# Reading a minibinder's interface with superoxide reductase

Superoxide reductase is an iron enzyme that protects many anaerobic microbes by converting superoxide to hydrogen peroxide.

Target sequence: MLKETIRSGDWKGEKHVPVIEYEREGDLVKVEVSVGKEIPHPNTPEHHIAWIELYFHPEGGQFPILVGRVEFTNHSDPLTEPRAVFFFKTSKKGKLYALSYCNIHGLWENEVQLE

The binder was a small protein of 87 residues.

Starting design: GYELERLDNGVVLRVRPPGLKDDETFFVIAQRLEEDFFVVTLLKIRPGRTRARQFNAYVEYDENDLEAFARKLLRAVKEPVEEFAAQ

The site on the target centred on a strand running from Val19 to Glu25, flanked by Asn110 to Glu115 and by loops around Asp10 and Glu38. The binder's fifth strand lay alongside the target strand, paired through backbone hydrogen bonds. All structures and binding outcomes here were computed, not measured.

## 1. R49L and R51N

The binder's Arg49 formed salt bridges with the target's Glu23 and Glu25, and its Arg51 rested against Glu23. With leucine and asparagine in their places, predicted binding was weaker than for the starting design. No reliable pose emerged. Removing two positive charges beside an acidic strand may have hurt, but neither edit could be blamed alone.

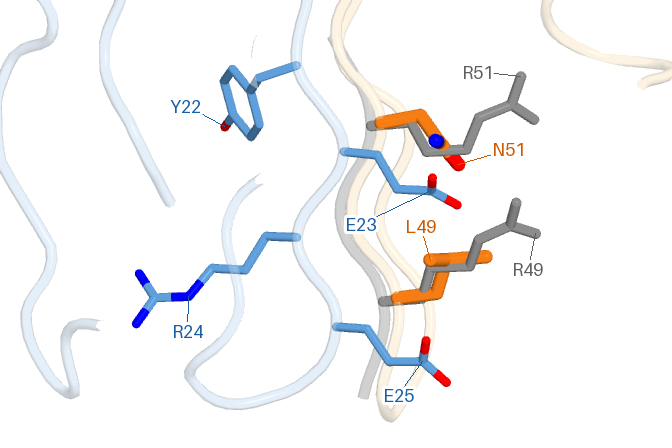
R49L and R51N near target residues Tyr22 to Glu25, with old side chains in gray, new ones in orange and the target's in blue. In every panel, a dashed line is a polar contact in that particular model; the description keeps to bonds found in a majority of the models.

## 2. V39E and R51H

The binder's Val39, on its fourth strand, grazed the target's Asn110, while its Arg51 lay against Glu23. This design underperformed the start by a wide margin in silico and could not be placed confidently. Adding an acid while removing an arginine may have suited the negatively charged site poorly.

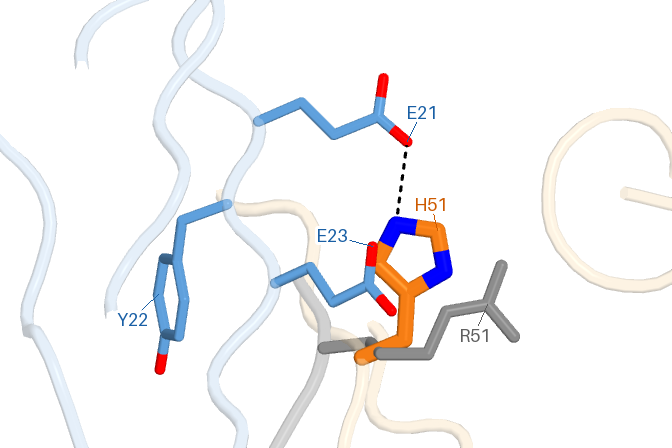
R51H beside the target's Glu21, Tyr22 and Glu23.

## 3. E34K and N56S

On the binder's third strand, Glu34 hydrogen-bonded to the backbone of the target's Asp10; on its fifth, Asn56 brushed the target's Val17 and Glu38. Editing both left predicted binding about the same. Lys34 hardly reached Asp10, while Ser56 met the target's Glu14 and hydrogen-bonded to Glu38. A loss and a gain may have cancelled out.

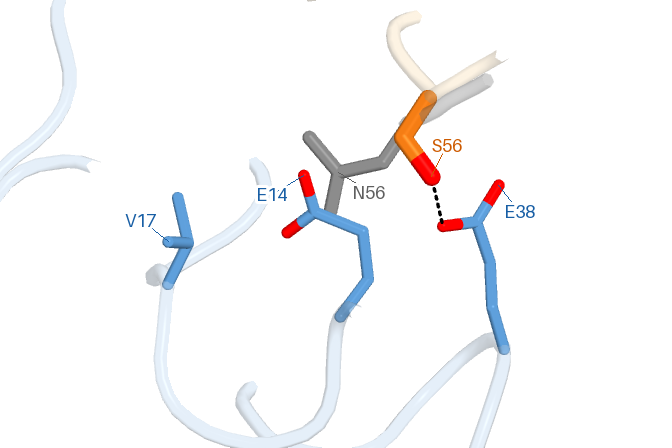
N56S with the target's Glu14, Val17 and Glu38.

## 4. R53K

The binder's Arg53, which leaned on the target's Glu21 along the paired strands, became lysine. The model saw little difference. Lysine kept that contact, though near the target's similarly charged Lys37, suggesting that either long, positive side chain would serve.

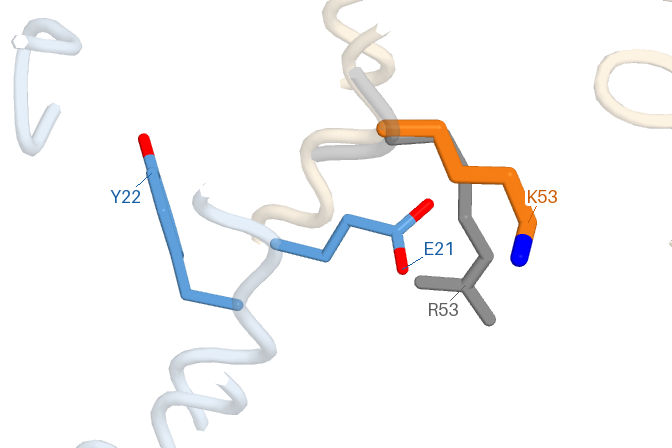
R53K next to the target's Glu21 and Tyr22.

## 5. Q54Y

Gln54, on the binder's fifth strand, touched the target's Val19 and hydrogen-bonded to Asn110 and the backbones of Ile20 and Glu111. With tyrosine there, the design was far less likely to bind, by the model. It had no dependable pose, perhaps because a rigid ring could not reproduce the hydrogen bonds of glutamine's amide.

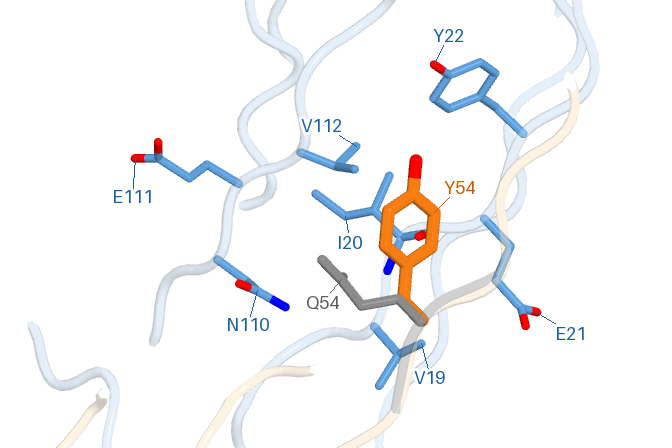
Q54Y laid onto the earlier design's pose, near the target's Val19, Ile20, Asn110 and Glu111.

## 6. Q54W

Tryptophan next replaced the binder glutamine that linked the target's Ile20, Asn110 and Glu111. Predicted binding was much weaker, and the complex was uncertain. An amide both donates and accepts hydrogen bonds, whereas tryptophan's ring only donates and was probably too bulky.

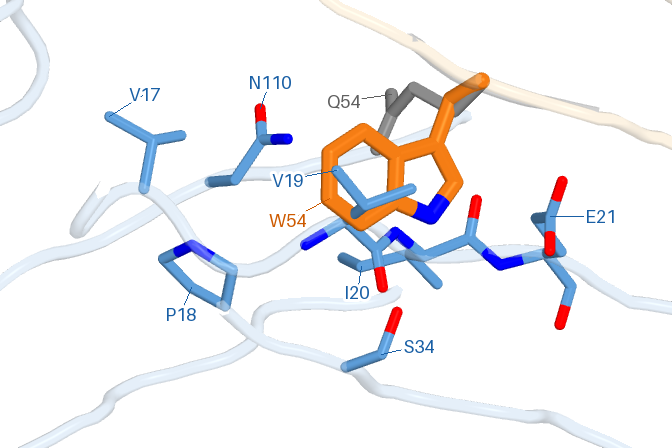
Q54W superimposed on the earlier design's pose, among the target's Val19, Ile20 and Asn110.

## 7. R49Q

This edit removed the charge from the binder's Arg49, the salt-bridge partner of the target's Glu23 and Glu25. In silico, the design ran level with the start. Gln49 hydrogen-bonded to both glutamates and still lay against Glu25, so a charge here appeared dispensable.

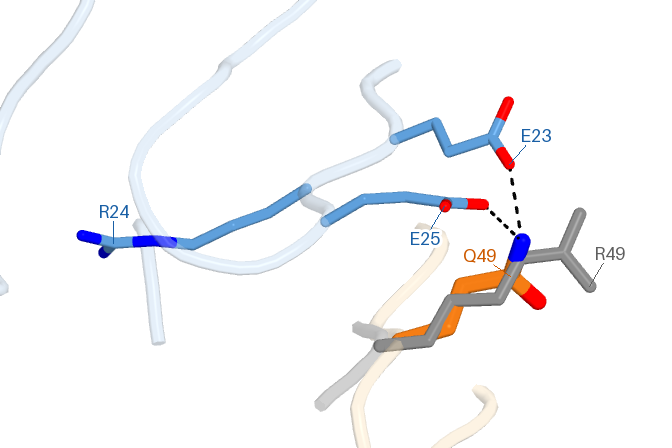
R49Q alongside the target's Glu23, Arg24 and Glu25.

## 8. Q54R

Arginine, flexible and polar, took the place of the binder's Gln54 between the target's Ile20 and Glu111. The model rated this design far less likely to bind and gave no trustworthy pose. Polarity alone seemed insufficient: arginine is longer than glutamine, and its side chain lacks a hydrogen-bond acceptor.

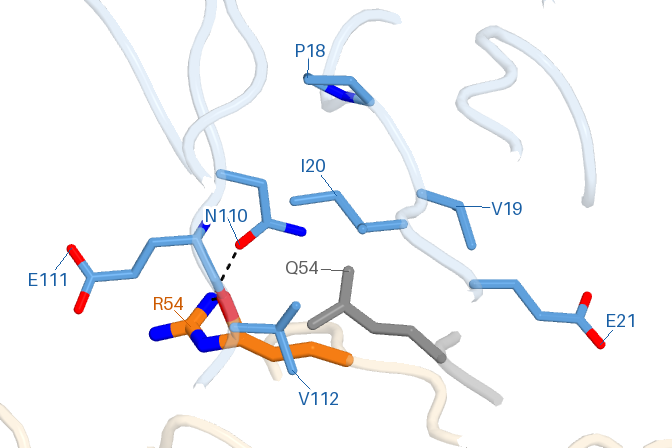
Q54R amid the target's Val19, Ile20, Asn110 and Glu111.

## 9. Q31R

Gln31, on the binder's third strand, had no consistent contact with the target. Its arginine variant outperformed the start in silico and became the best design so far. Arg31 hydrogen-bonded to the target's Asn110 and settled against Glu111. Its longer reach and positive charge probably suited that acidic neighbourhood, and the edit was carried forward.

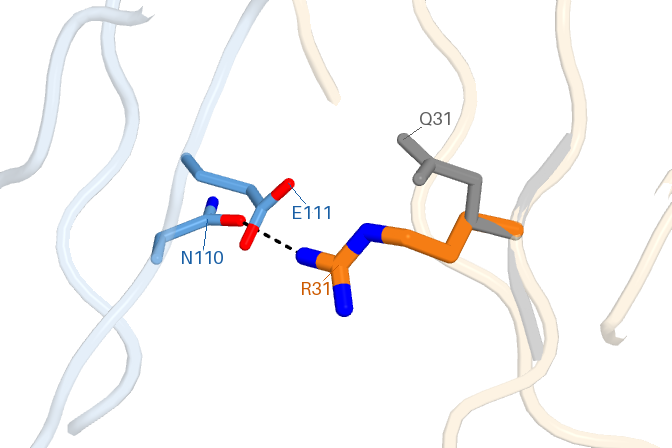
Q31R with the target's Asn110 and Glu111.

## 10. Q54I and F55H

In the Arg31 design, the binder's Gln54 hydrogen-bonded to the target's Ile20, Glu21, Asn110 and Glu111, and its Phe55 rested on Glu38. Predicted binding fell sharply with isoleucine and histidine, leaving no convincing pose. Losing the amide was the likely cause, given the earlier Gln54 variants, although His55 may have contributed.

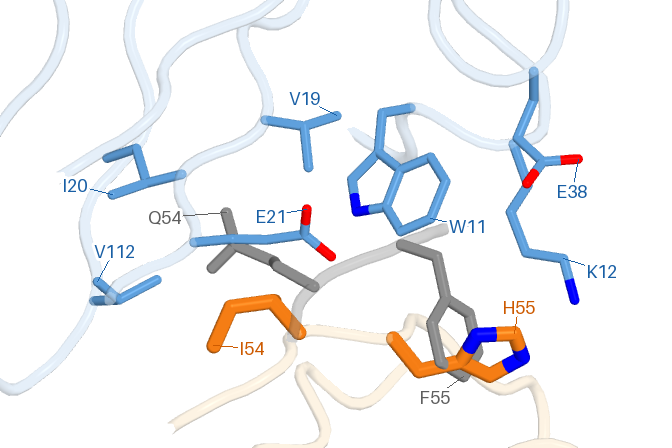
Q54I and F55H near the target's Val19, Ile20, Glu21 and Glu38.

## 11. R31Q and T41Y

The binder's Arg31, which contacted the target's Asn110 and Glu111, returned to glutamine, while its fourth-strand Thr41, against the target's Val112, became tyrosine. The pair underperformed the best design so far in silico. Tyr41 kept the Val112 contact and bonded to the Glu111 backbone, and the binder's Arg53 gained a salt bridge to the target's Glu21, albeit close to Lys37. Gln31 made no lasting contact, a loss that plausibly outweighed those gains.

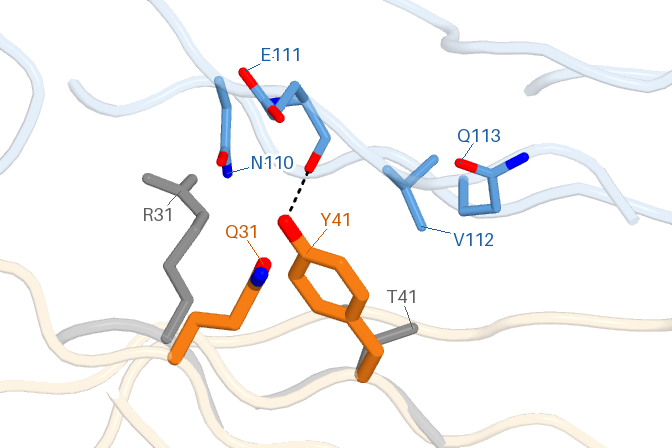
T41Y and R31Q beside the target's Asn110, Glu111 and Val112.

## 12. N56F

The binder's Asn56 only skimmed the target's Glu38. With phenylalanine, predicted binding was stronger, and N56F joined Q31R in the best design so far. The ring nestled among the target's Glu14, Val17, Val19 and Glu38, while its backbone bonded to Glu38. Covering the nonpolar valines probably helped. Elsewhere, the binder's Arg49 and Tyr58 gained contacts, and its Phe37 and Thr41 lost some.

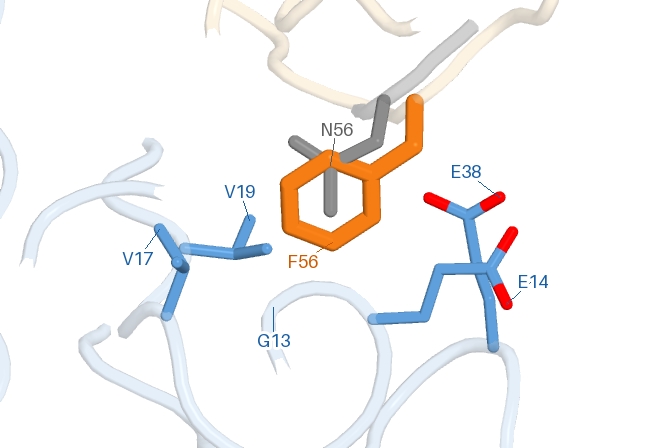
N56F among the target's Glu14, Val17, Val19 and Glu38.

## 13. Q54W

With Arg31 and Phe56 in place, the binder's Gln54 still bridged the target's Ile20, Asn110 and Glu111. Substituting tryptophan made the design much less likely to bind, by the model. No clear pose formed, so the added contacts apparently could not make up for the glutamine.

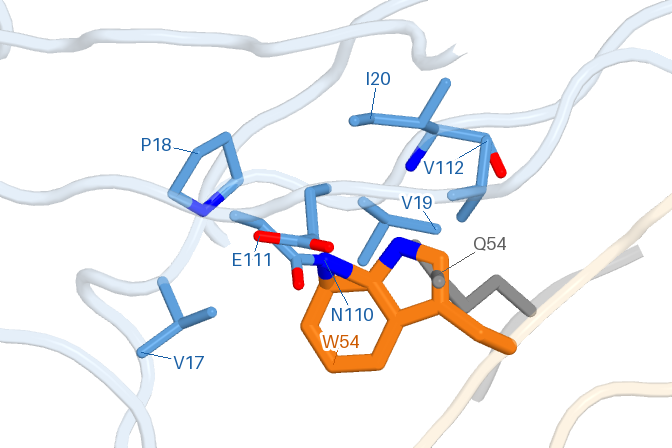
Q54W surrounded by the target's Val19, Ile20, Asn110 and Glu111.

## 14. F37Y and A52S

The binder's fourth-strand Phe37 touched the target's Glu14, and its Ala52 sat against the target's Tyr22, backbone bonded to backbone. Adding a hydroxyl to each greatly weakened predicted binding. Tyr37 met the target's Asp10 and bonded to Lys15, Ser52 kept alanine's contacts, and the binder's Tyr58 left Glu14. These contacts did not explain so large a drop, or which edit caused it.

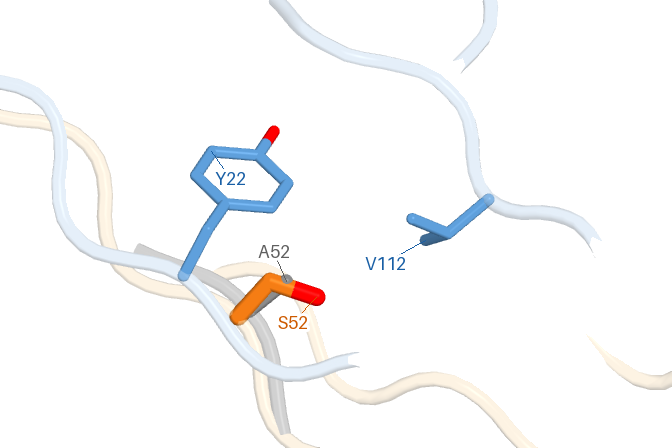
A52S with the target's Tyr22 and Val112.

## 15. A52L

Here the binder's Ala52, paired with the target's Tyr22, was edited alone. The leucine design underperformed heavily in silico. Leu52 retained the pairing and also reached the target's Val112, but the binder's Gln54 lost its bond to the Glu111 backbone and its Tyr58 lost Glu14. The extra bulk may have nudged the strand out of position.

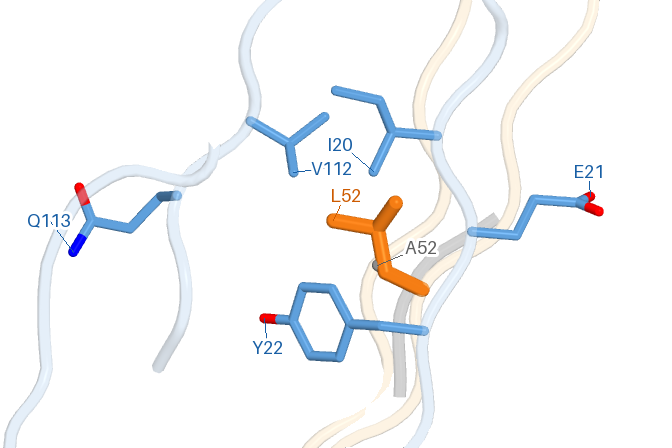
A52L near the target's Ile20, Tyr22 and Val112.

## 16. R49A

The binder's Arg49, salt-bridged to the target's Glu23 and Glu25, was trimmed to alanine. Predicted binding was essentially unchanged, and the best design so far kept arginine. Ala49 made only glancing contact with the target's Arg24 and Glu25, while the binder's Thr41 regained Val112. Salt bridges exposed to water often contribute little, which may have applied here.

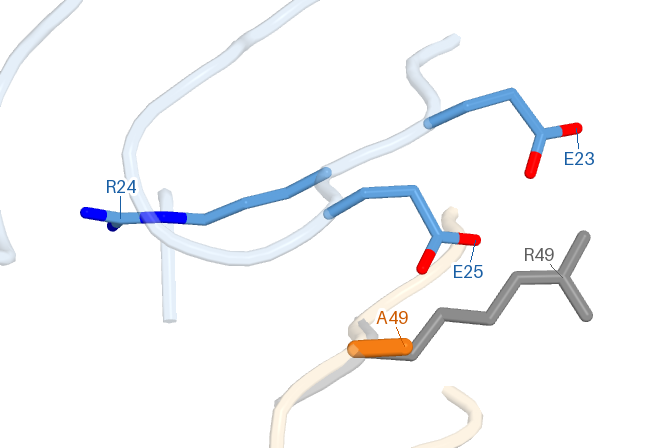
R49A beside the target's Glu23, Arg24 and Glu25.

## 17. I45Q and F55N

Ile45, on the binder's fourth strand, lay against the target's Glu115, and the binder's Phe55 now scarcely reached Glu38. With amides at both positions, the design was more likely to bind, by the model, and both edits were kept. Gln45 only brushed Glu115, while Asn55 hydrogen-bonded to Glu38; the binder's Arg31, Glu34 and Phe37 also gained contacts. Polar groups probably suited these acidic partners, though neither edit was tested alone.

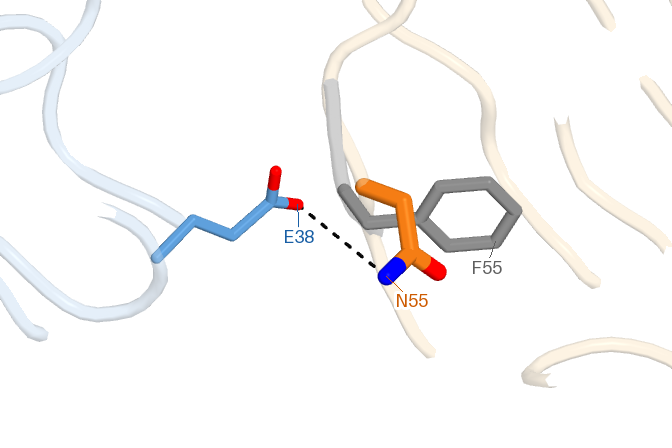
F55N next to the target's Glu38.

## 18. F37N

The binder's Phe37 now covered the target's Gly9, Asp10 and Glu14. Asparagine gave weaker predicted binding and was not kept. Asn37 just grazed Asp10, and the binder's Glu34 and Tyr58 lost their hydrogen bonds to that residue. The ring may have helped seat its neighbours against this loop.

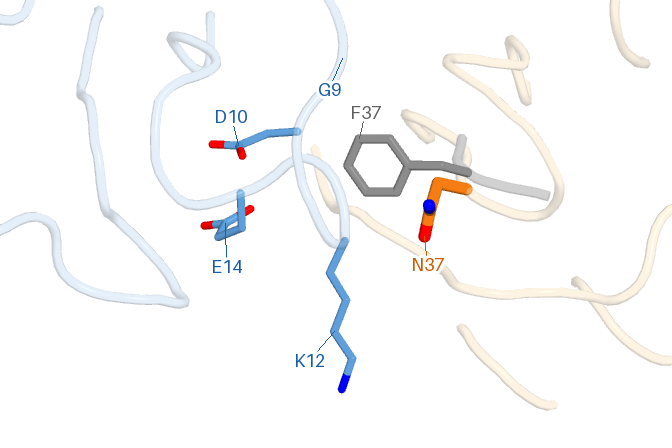
F37N with the target's Gly9, Asp10, Lys12 and Glu14.

## What the target wants from a binder

The best design overall was design 17, carrying Q31R, I45Q, F55N and N56F. It far outperformed the start in silico, with a confidently predicted interface.

Final design: GYELERLDNGVVLRVRPPGLKDDETFFVIARRLEEDFFVVTLLKQRPGRTRARQNFAYVEYDENDLEAFARKLLRAVKEPVEEFAAQ

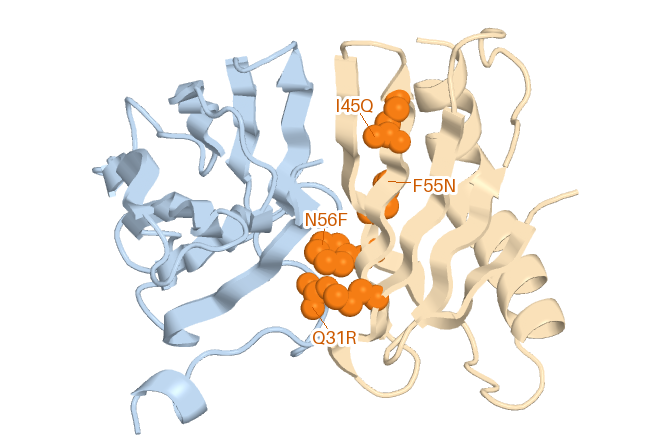
The final complex, with the target in pale blue, the binder in pale orange and side chains that differ from the start as orange spheres.

The predictions favored a binder strand paired with the target's backbone from Ile20 to Gly26. Within it, they favored glutamine at binder position 54, linking the target's Ile20, Asn110 and Glu111, and a small alanine at 52 against Tyr22. Every design that replaced either had much weaker predicted binding.

Around that core, the model preferred the binder's Arg31 reaching the target's Asn110 and Glu111, its Phe56 covering Val17 and Val19, and its Phe37 on the Asp10 loop. The binder's polar Gln45 and Asn55 were favored as a pair, while its position 49 tolerated glutamine or alanine and position 53 accepted lysine.

The predictions argued against replacing the binder's Gln54, adding bulk at 52 or shrinking Phe37 to asparagine. More tentatively, they discouraged removing its Arg51 from beside the target's Glu23, a change seen only alongside other edits.